# Substitutions at the interface between a nanobody and HPr

The target was the bacterial phosphocarrier protein HPr: MKKFEYVIKEPVGIHARPASLLVKEASKFKSNIIIFRDEENANVKRLMSLMALGIKCSETVKFEVEGEDEEIAAEQMEKFCQLNL

The starting binder was a 124-residue nanobody: DVQLVESGGGLVQPGGSLRLSCAYSGSISRIKGVDWYRQAPGKERELVAGIYLGRGGKADSTNYADSVKGRFTISRDSAKNTVYLQMNSLKPEDTAVYYCNADVVLRGRPYDYWGQGTQVTVSS

Folding the sequences together gives this model.
């Protein structure tokens, strides 16, 4: 299992457009990818679950990545966050 | 522990209809959603339809791939622990193995569970 944290810099948070891009990136990997907002969590590959978290700018989120390709998946997801969120 | 079983596949002529079922069972505390995927020979697995079970009393949300909008309908029967995919106006390009995929919550964490698939063949 690989883990990382990220502080959201996207001004509107993870709304429909950024959420859709995040789902698309996560779907490239076989690993289970979970995003945490405090006590709530969602499967990053499921758009409606991700949007239901209501993640806003300046919030810290945690990702947990577990699976066959977890190392590359976690690296790519963190890079994606840095470039897009 | 958790099992998903697809059924309702088969051979049908173009323009016909089938209803797929995804029955889920096991020690499940919560289902957040169920998606149907399909995979044709030589192609990547693609999302067909999904249903998200809203939290806090919100209505379910559904989504569909553009290629099936207006022809396919996803629904559920929580009393039977089953999600359905009604497929109407079937075309040869709908030929694939159809898989259900469930977002199952166990001890507060979501896990992906997959069925073994059911074959749908649309041919004259």
């Amino acid at each position: 299992m690989k883990k990382f944290e990220y502080v959201i810099k996207e001004p509107v948070g993870i709304h429909a457009r950024p959420a859709s891009l995040l789902v698309k990136e996560a779907s490239k990997f076989k690993s289970n990818i979970i995003i945490f907002r405090d006590e709530e969590n969602a499967n990053v590959k499921r758009l409606m679950s991700l949007m239901a978290l209501g993640i806003k700018c300046s919030e810290t989120v945690k990702f947990e990545v577990e699976g066959e390709d977890e190392e590359i998946a976690a690296e790519q997801m963190e890079k994606f966050c840095q470039l897009n969120l | 522990d958790v099992q998903l079983v697809e059924s309702g596949g088969g051979l049908v002529q173009p323009g016909g209809s089938l209803r797929l079922s995804c029955a889920y069972s096991g020690s499940i505390s919560r289902i957040k959603g169920v998606d149907w995927y399909r995979q044709a020979p030589g192609k990547e697995r693609e999302l067909v339809a999904g249903i998200y079970l809203g939290r806090g009393g919100k209505a379910d949300s559904t989504n569909y791939a553009d290629s099936v909008k207006g022809r396919f309908t996803i629904s559920r029967d929580s009393a039977k622990n089953t999600v359905y995919l009604q497929m109407n106006s079937l075309k040869p390009e709908d030929t694939a193995v159809y898989y259900c995929n469930a977002d199952v919550v166990l001890r507060g964490r979501p896990y992906d569970y997959w069925g073994q698939g059911t074959q749908v063949t649309v041919s004259s």

The site on HPr comprised strand residues I34, F36, N41, A42, N43 and E64, loop residues K45 and R46, and helical residues L47, M48, S49 and A52. Numbering runs sequentially along each chain and follows no antibody scheme.

All structures, and all gains and losses in binding, were computed estimates rather than measurements. Each candidate carried one substitution in the parent, meaning the best nanobody up to that point.

## CDR3 and CDR2 side chains

The first candidate carried D112N in CDR3. The starting nanobody could not be placed reliably on HPr, so D112 had no assignable contacts. The substitution reduced predicted affinity. The candidate's placement was also uncertain, leaving no structural explanation.

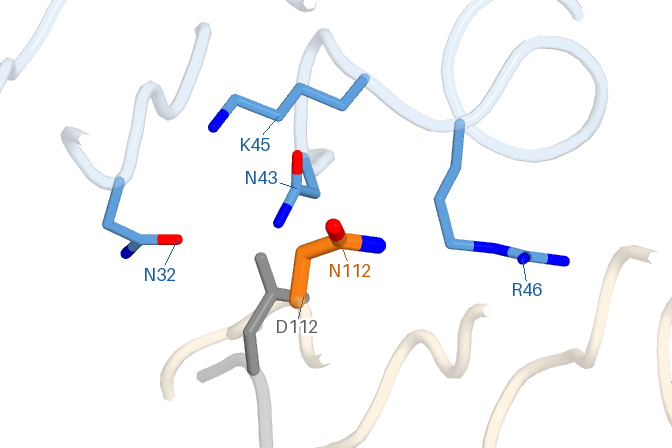
D112N near target N43, K45 and R46, with the old side chain gray, the new one orange and target residues blue. Only one of the repeated predictions is pictured each time, with dashes for its possible hydrogen bonds; the discussion ignores those that don't recur across predictions.

Y52W enlarged an aromatic residue in CDR2 whose partners were likewise unknown. In the model, it appeared to leave the nanobody worse at binding. No dependable pose emerged to say why, and the starting design remained the parent.

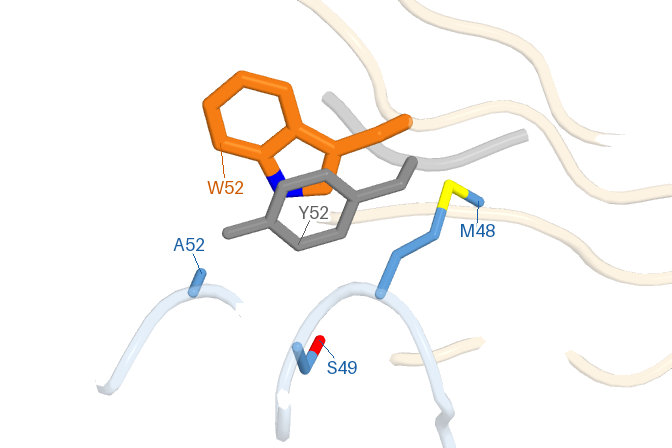
Y52W with target M48, S49 and A52.

## Around target R46 and the strands

D35Y replaced a CDR1 carboxylate, also without defined contacts, with an aromatic ring. Predicted binding went up sharply. The nanobody now took a definite pose, with Y35 lying against target R46. A ring offers a broad surface to arginine's flat guanidinium group and aliphatic stem, which may have helped anchor the complex. This candidate became the parent.

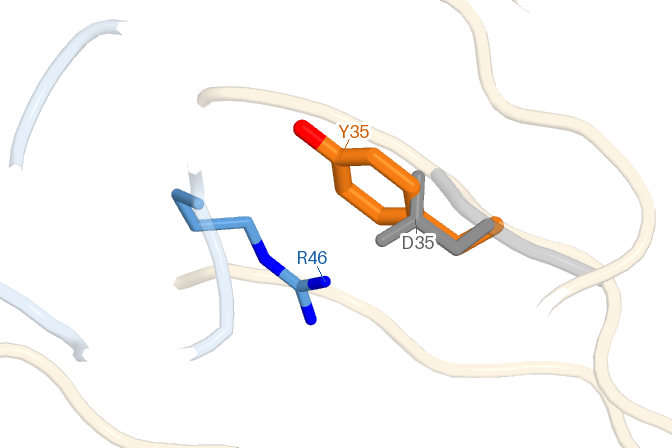
D35Y beside target R46, with the old binder superposed on the new pose.

D103T changed a CDR3 aspartate that hydrogen-bonded to target N43 and both packed against and formed a salt bridge with target R46. The substitution greatly reduced predicted affinity. The pose became uncertain, plausibly because a neutral, branched threonine could not replace the carboxylate beside the arginine.

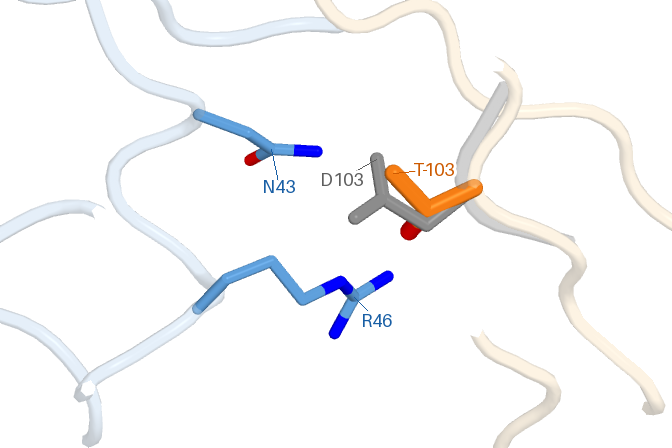
D103T with target N43 and R46, the candidate superposed on the parent's pose.

R109N shortened a CDR3 arginine that rested on target I34 and formed a salt bridge with target E64. The modelled nanobody came out far worse at binding. It had no reliable placement, and asparagine probably lacked both the reach and the charge to engage the strands.

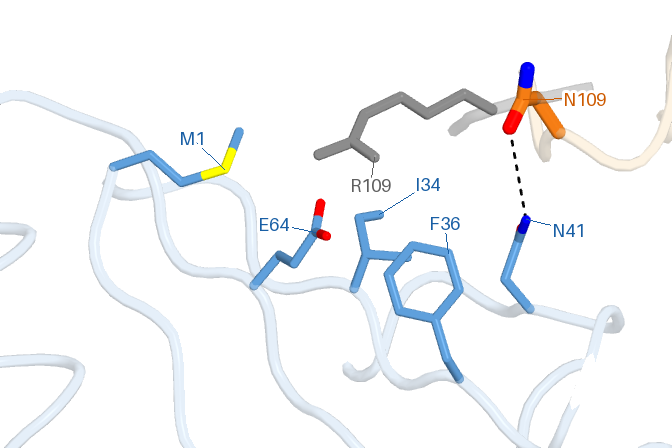
R109N among target I34, F36, N41 and E64.

## Facing the helix at target M48

G33A added a methyl group in CDR1, where glycine had made no consistent contact. Computed binding went up, and the substitution was kept. A33 only grazed target M48 and S49, but the pose shifted. Binder Y35 gained packing against target M48 and hydrogen bonds to the backbone of target L47 and M48. Meanwhile binder Y37 left target S27, and binder E44 lost its packing and salt bridge with target K28. The benefit probably came more from this reseating than from the methyl's own contacts.

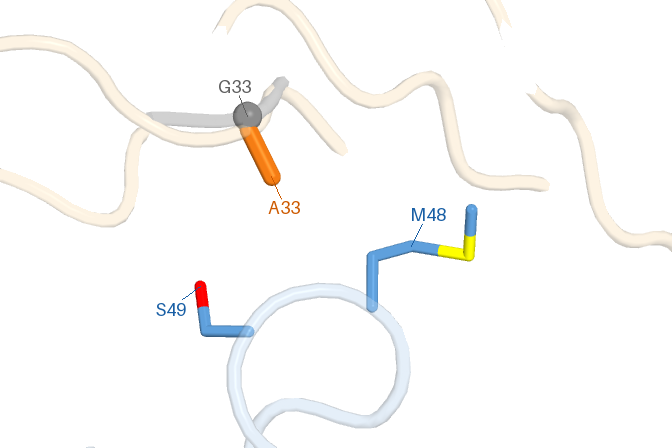
G33A near target M48 and S49, with the old binder superposed on the new pose.

Y52W was then tried in this parent, where Y52 lay against target M48 and A52. The substitution enhanced predicted affinity and was carried forward. W52 kept both partners and also covered target S49. The broader indole apparently outweighed the loss of a hydrogen bond from binder Y35 to the target S49 backbone, and of binder K58's contacts with target M51 and A52. The same substitution had been unfavorable in the starting design, suggesting that tryptophan helped only once the helix was positioned against it.

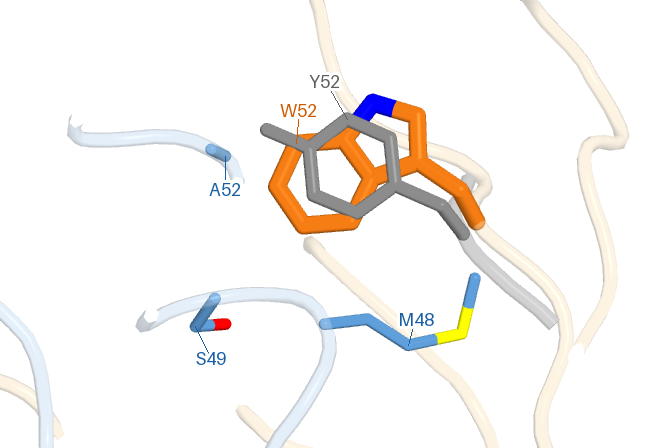
Y52W alongside target M48, S49 and A52.

Y35L removed the ring that packed against target R46 and M48 and hydrogen-bonded to the M48 backbone. In the model, this left the nanobody much worse at binding. No trustworthy pose remained. Hydrophobicity alone seemed insufficient, since leucine has neither a flat face nor a hydroxyl.

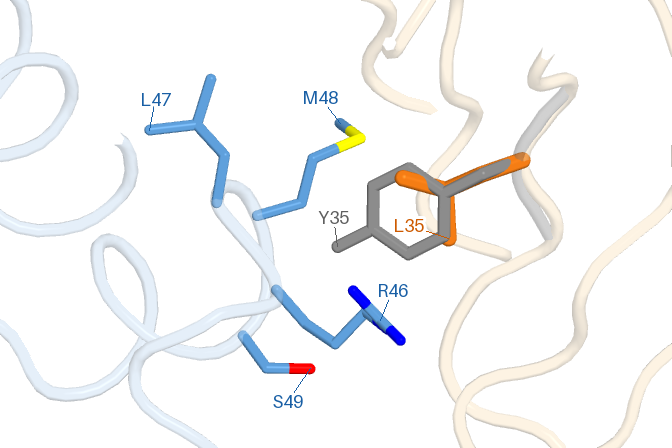
Y35L with target R46 through S49, the candidate superposed on the parent's pose.

## The side chains surrounding target R46

D112T altered an aspartate that now made a hydrogen bond to target N43 and a salt bridge with target R46. Predicted binding fell steeply. T112 still touched R46 but made neither polar interaction, while binder R109 came off target F36 and binder P110 off target A42. Target R46 picked up a hydrogen bond from binder N101 and a salt bridge from binder D103, but these apparently could not make up for the missing carboxylate.

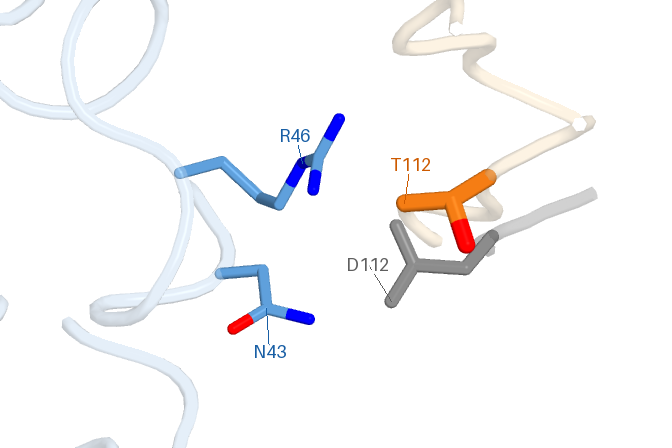
D112T beside target N43 and R46.

N101R put a long, positive side chain in place of a CDR3 asparagine that sat against target R46. The substitution strongly reduced computed affinity. The complex lost its defined arrangement, likely through crowding and repulsion between the two arginines.

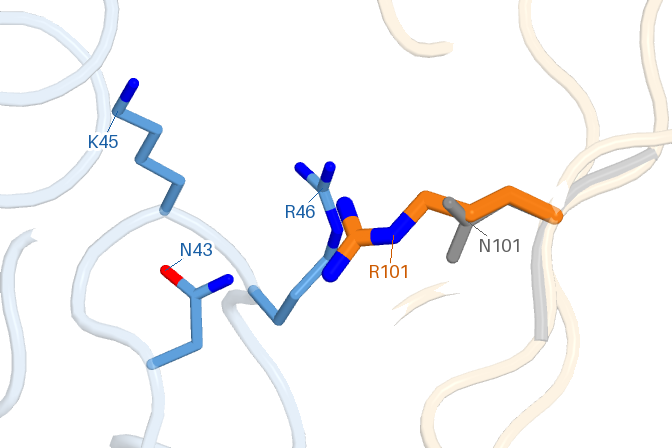
N101R with target N43, K45 and R46, the candidate superposed on the parent's pose.

D103V revisited an aspartate that, in this parent, packed against target R46 and hydrogen-bonded to target S49. The nanobody appeared far worse at binding in the model and could no longer be placed with confidence. Valine and threonine are both neutral and beta-branched, so either lost charge or altered shape could explain the two results at this position.

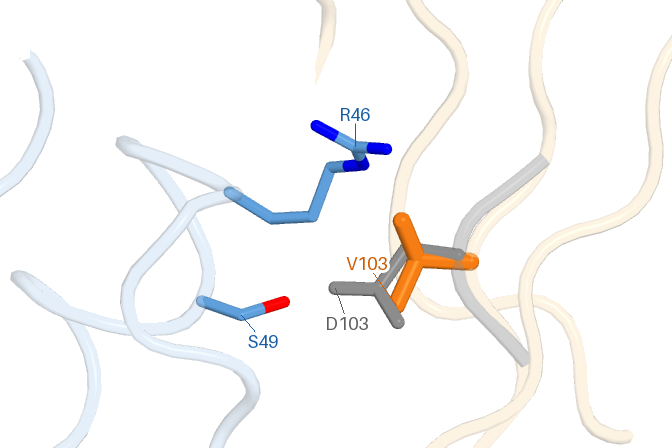
D103V with target R46 and S49, the candidate superposed on the parent's pose.

Y35D restored the starting residue where tyrosine contacted target R46 and M48, including the M48 backbone. Expected binding dropped a long way. The pose was uncertain even with binder A33 and W52 present. An acid near an arginine might look attractive, but this position seemed to need the ring, and binder D103 and D112 already supplied negative charge nearby.

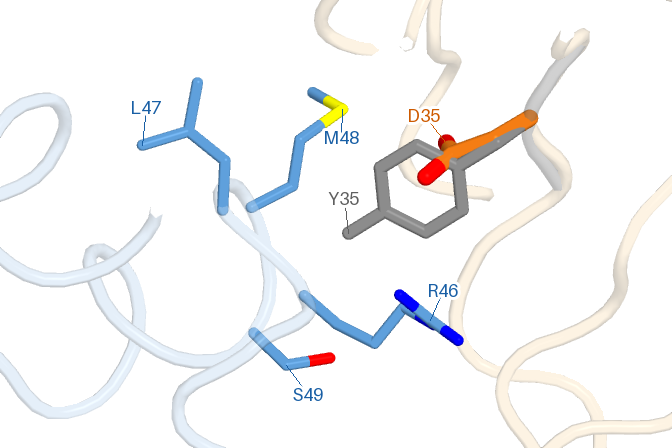
Y35D with target R46 through S49, the candidate superposed on the parent's pose.

## The strand face and the helix flank

R109Y exchanged the arginine, by now lying on target F36 and still paired with target E64, for an aromatic residue. The substitution lowered predicted affinity. Y109 retained the F36 packing but not the salt bridge. Together with the larger loss for asparagine in an earlier parent, this suggested that both bulk and positive charge contributed.

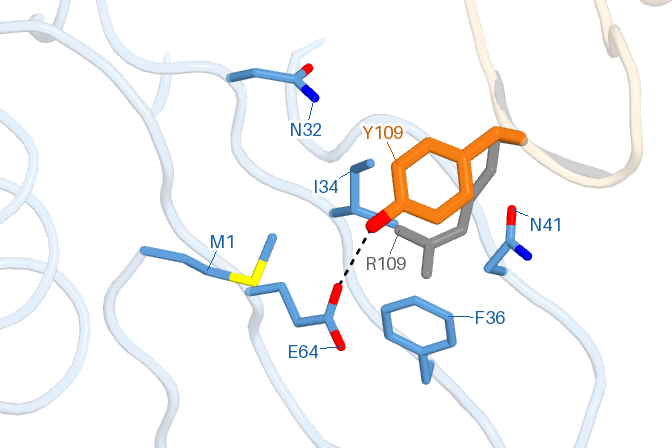
R109Y among target I34, F36, N41 and E64.

P110Y replaced a CDR3 proline nestled against target I34, A42 and N43. In the model, the nanobody became much worse at binding. No convincing pose was found. Tyrosine may have been too large for the spot, and the loop also lost proline's backbone restraint.

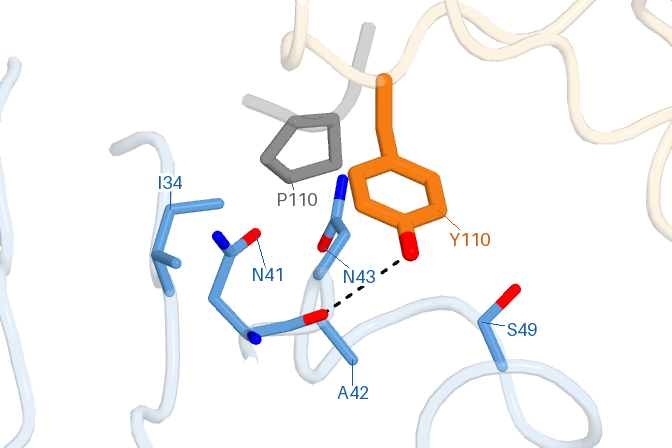
P110Y near target I34, N41, A42 and N43.

G50L introduced a side chain at a CDR2 glycine that just brushed target M48. Computed binding went down sharply. The placement became unreliable, perhaps because leucine occupied room that the methionine needed.

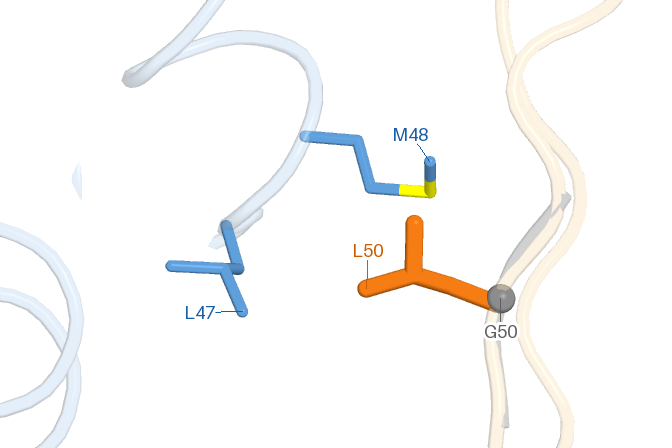
G50L with target L47 and M48, the candidate superposed on the parent's pose.

P110A put a small residue in place of the proline contacting target I34, A42 and N43. The substitution greatly weakened predicted affinity. A110 kept A42 and N43 and gained a backbone hydrogen bond to target N41, while binder N101 gained a hydrogen bond to target R46. However, the I34 contact disappeared, as did binder R109's packing on target F36. With both small and large replacements faring badly, proline's particular shape and rigidity probably mattered.

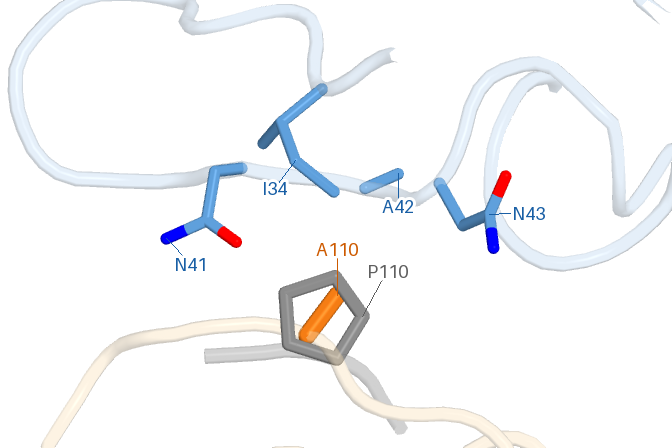
P110A near target I34, N41, A42 and N43.

## The CDR1 periphery

R30S changed a CDR1 arginine with no persistent target contact. In the model, it appeared to leave the nanobody worse at binding. S30 made no steady contact either, yet binder R109 lost its packing on target F36. Local contacts did not explain the result, so the effect may have been indirect.

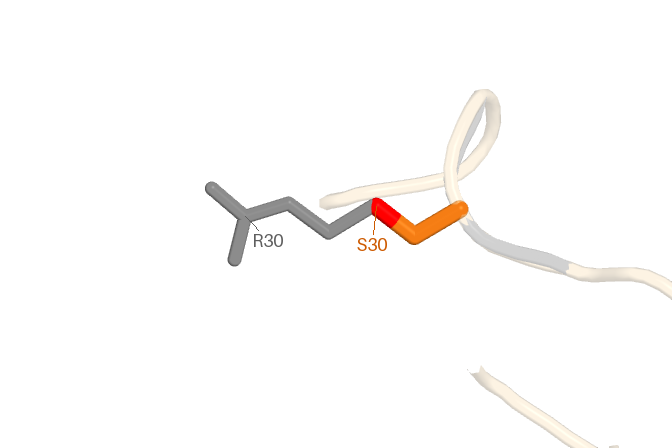
R30S, with no target residue close enough to be drawn.

## The interface as a whole

The best design combined G33A, D35Y and Y52W: DVQLVESGGGLVQPGGSLRLSCAYSGSISRIKAVYWYRQAPGKERELVAGIWLGRGGKADSTNYADSVKGRFTISRDSAKNTVYLQMNSLKPEDTAVYYCNADVVLRGRPYDYWGQGTQVTVSS

Its predicted binding was far better than that of the starting nanobody, although confidence in the modelled interface was only moderate.

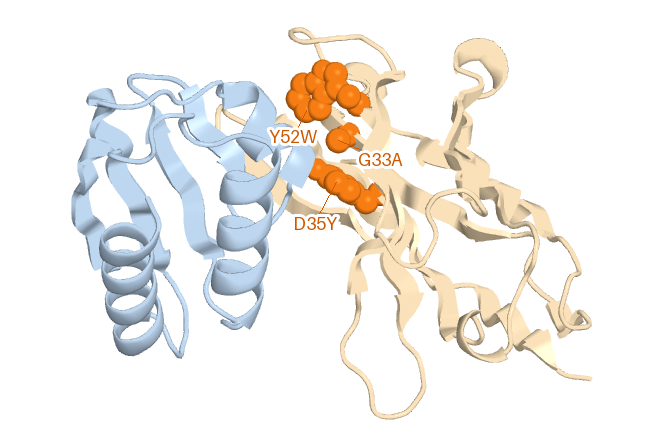
The whole final complex, with HPr pale blue, the nanobody pale orange and side chains that differ from the start as orange spheres.

The predictions favored a binder that surrounded target R46 with aromatic and polar groups: tyrosine at 35, aspartates at 103 and 112, and a compact asparagine at 101. Framework Y37 added a hydrogen bond to that arginine, though it was never varied. Against the target helix, they favored tryptophan at binder position 52 once the pose was established, alanine at 33 and glycine at 50. On the strands, they favored proline at binder position 110 and arginine at 109, which reached both target F36 and E64, while the backbone of binder G108 hydrogen-bonded to target N41.

The changes to avoid, by these predictions, were removing the tyrosine at 35, neutralizing either aspartate, placing a bulky positive residue beside target R46, crowding target M48 from position 50, and replacing the CDR3 arginine or proline on the strands. Even binder R30, outside the contact surface, was better kept than trimmed to serine.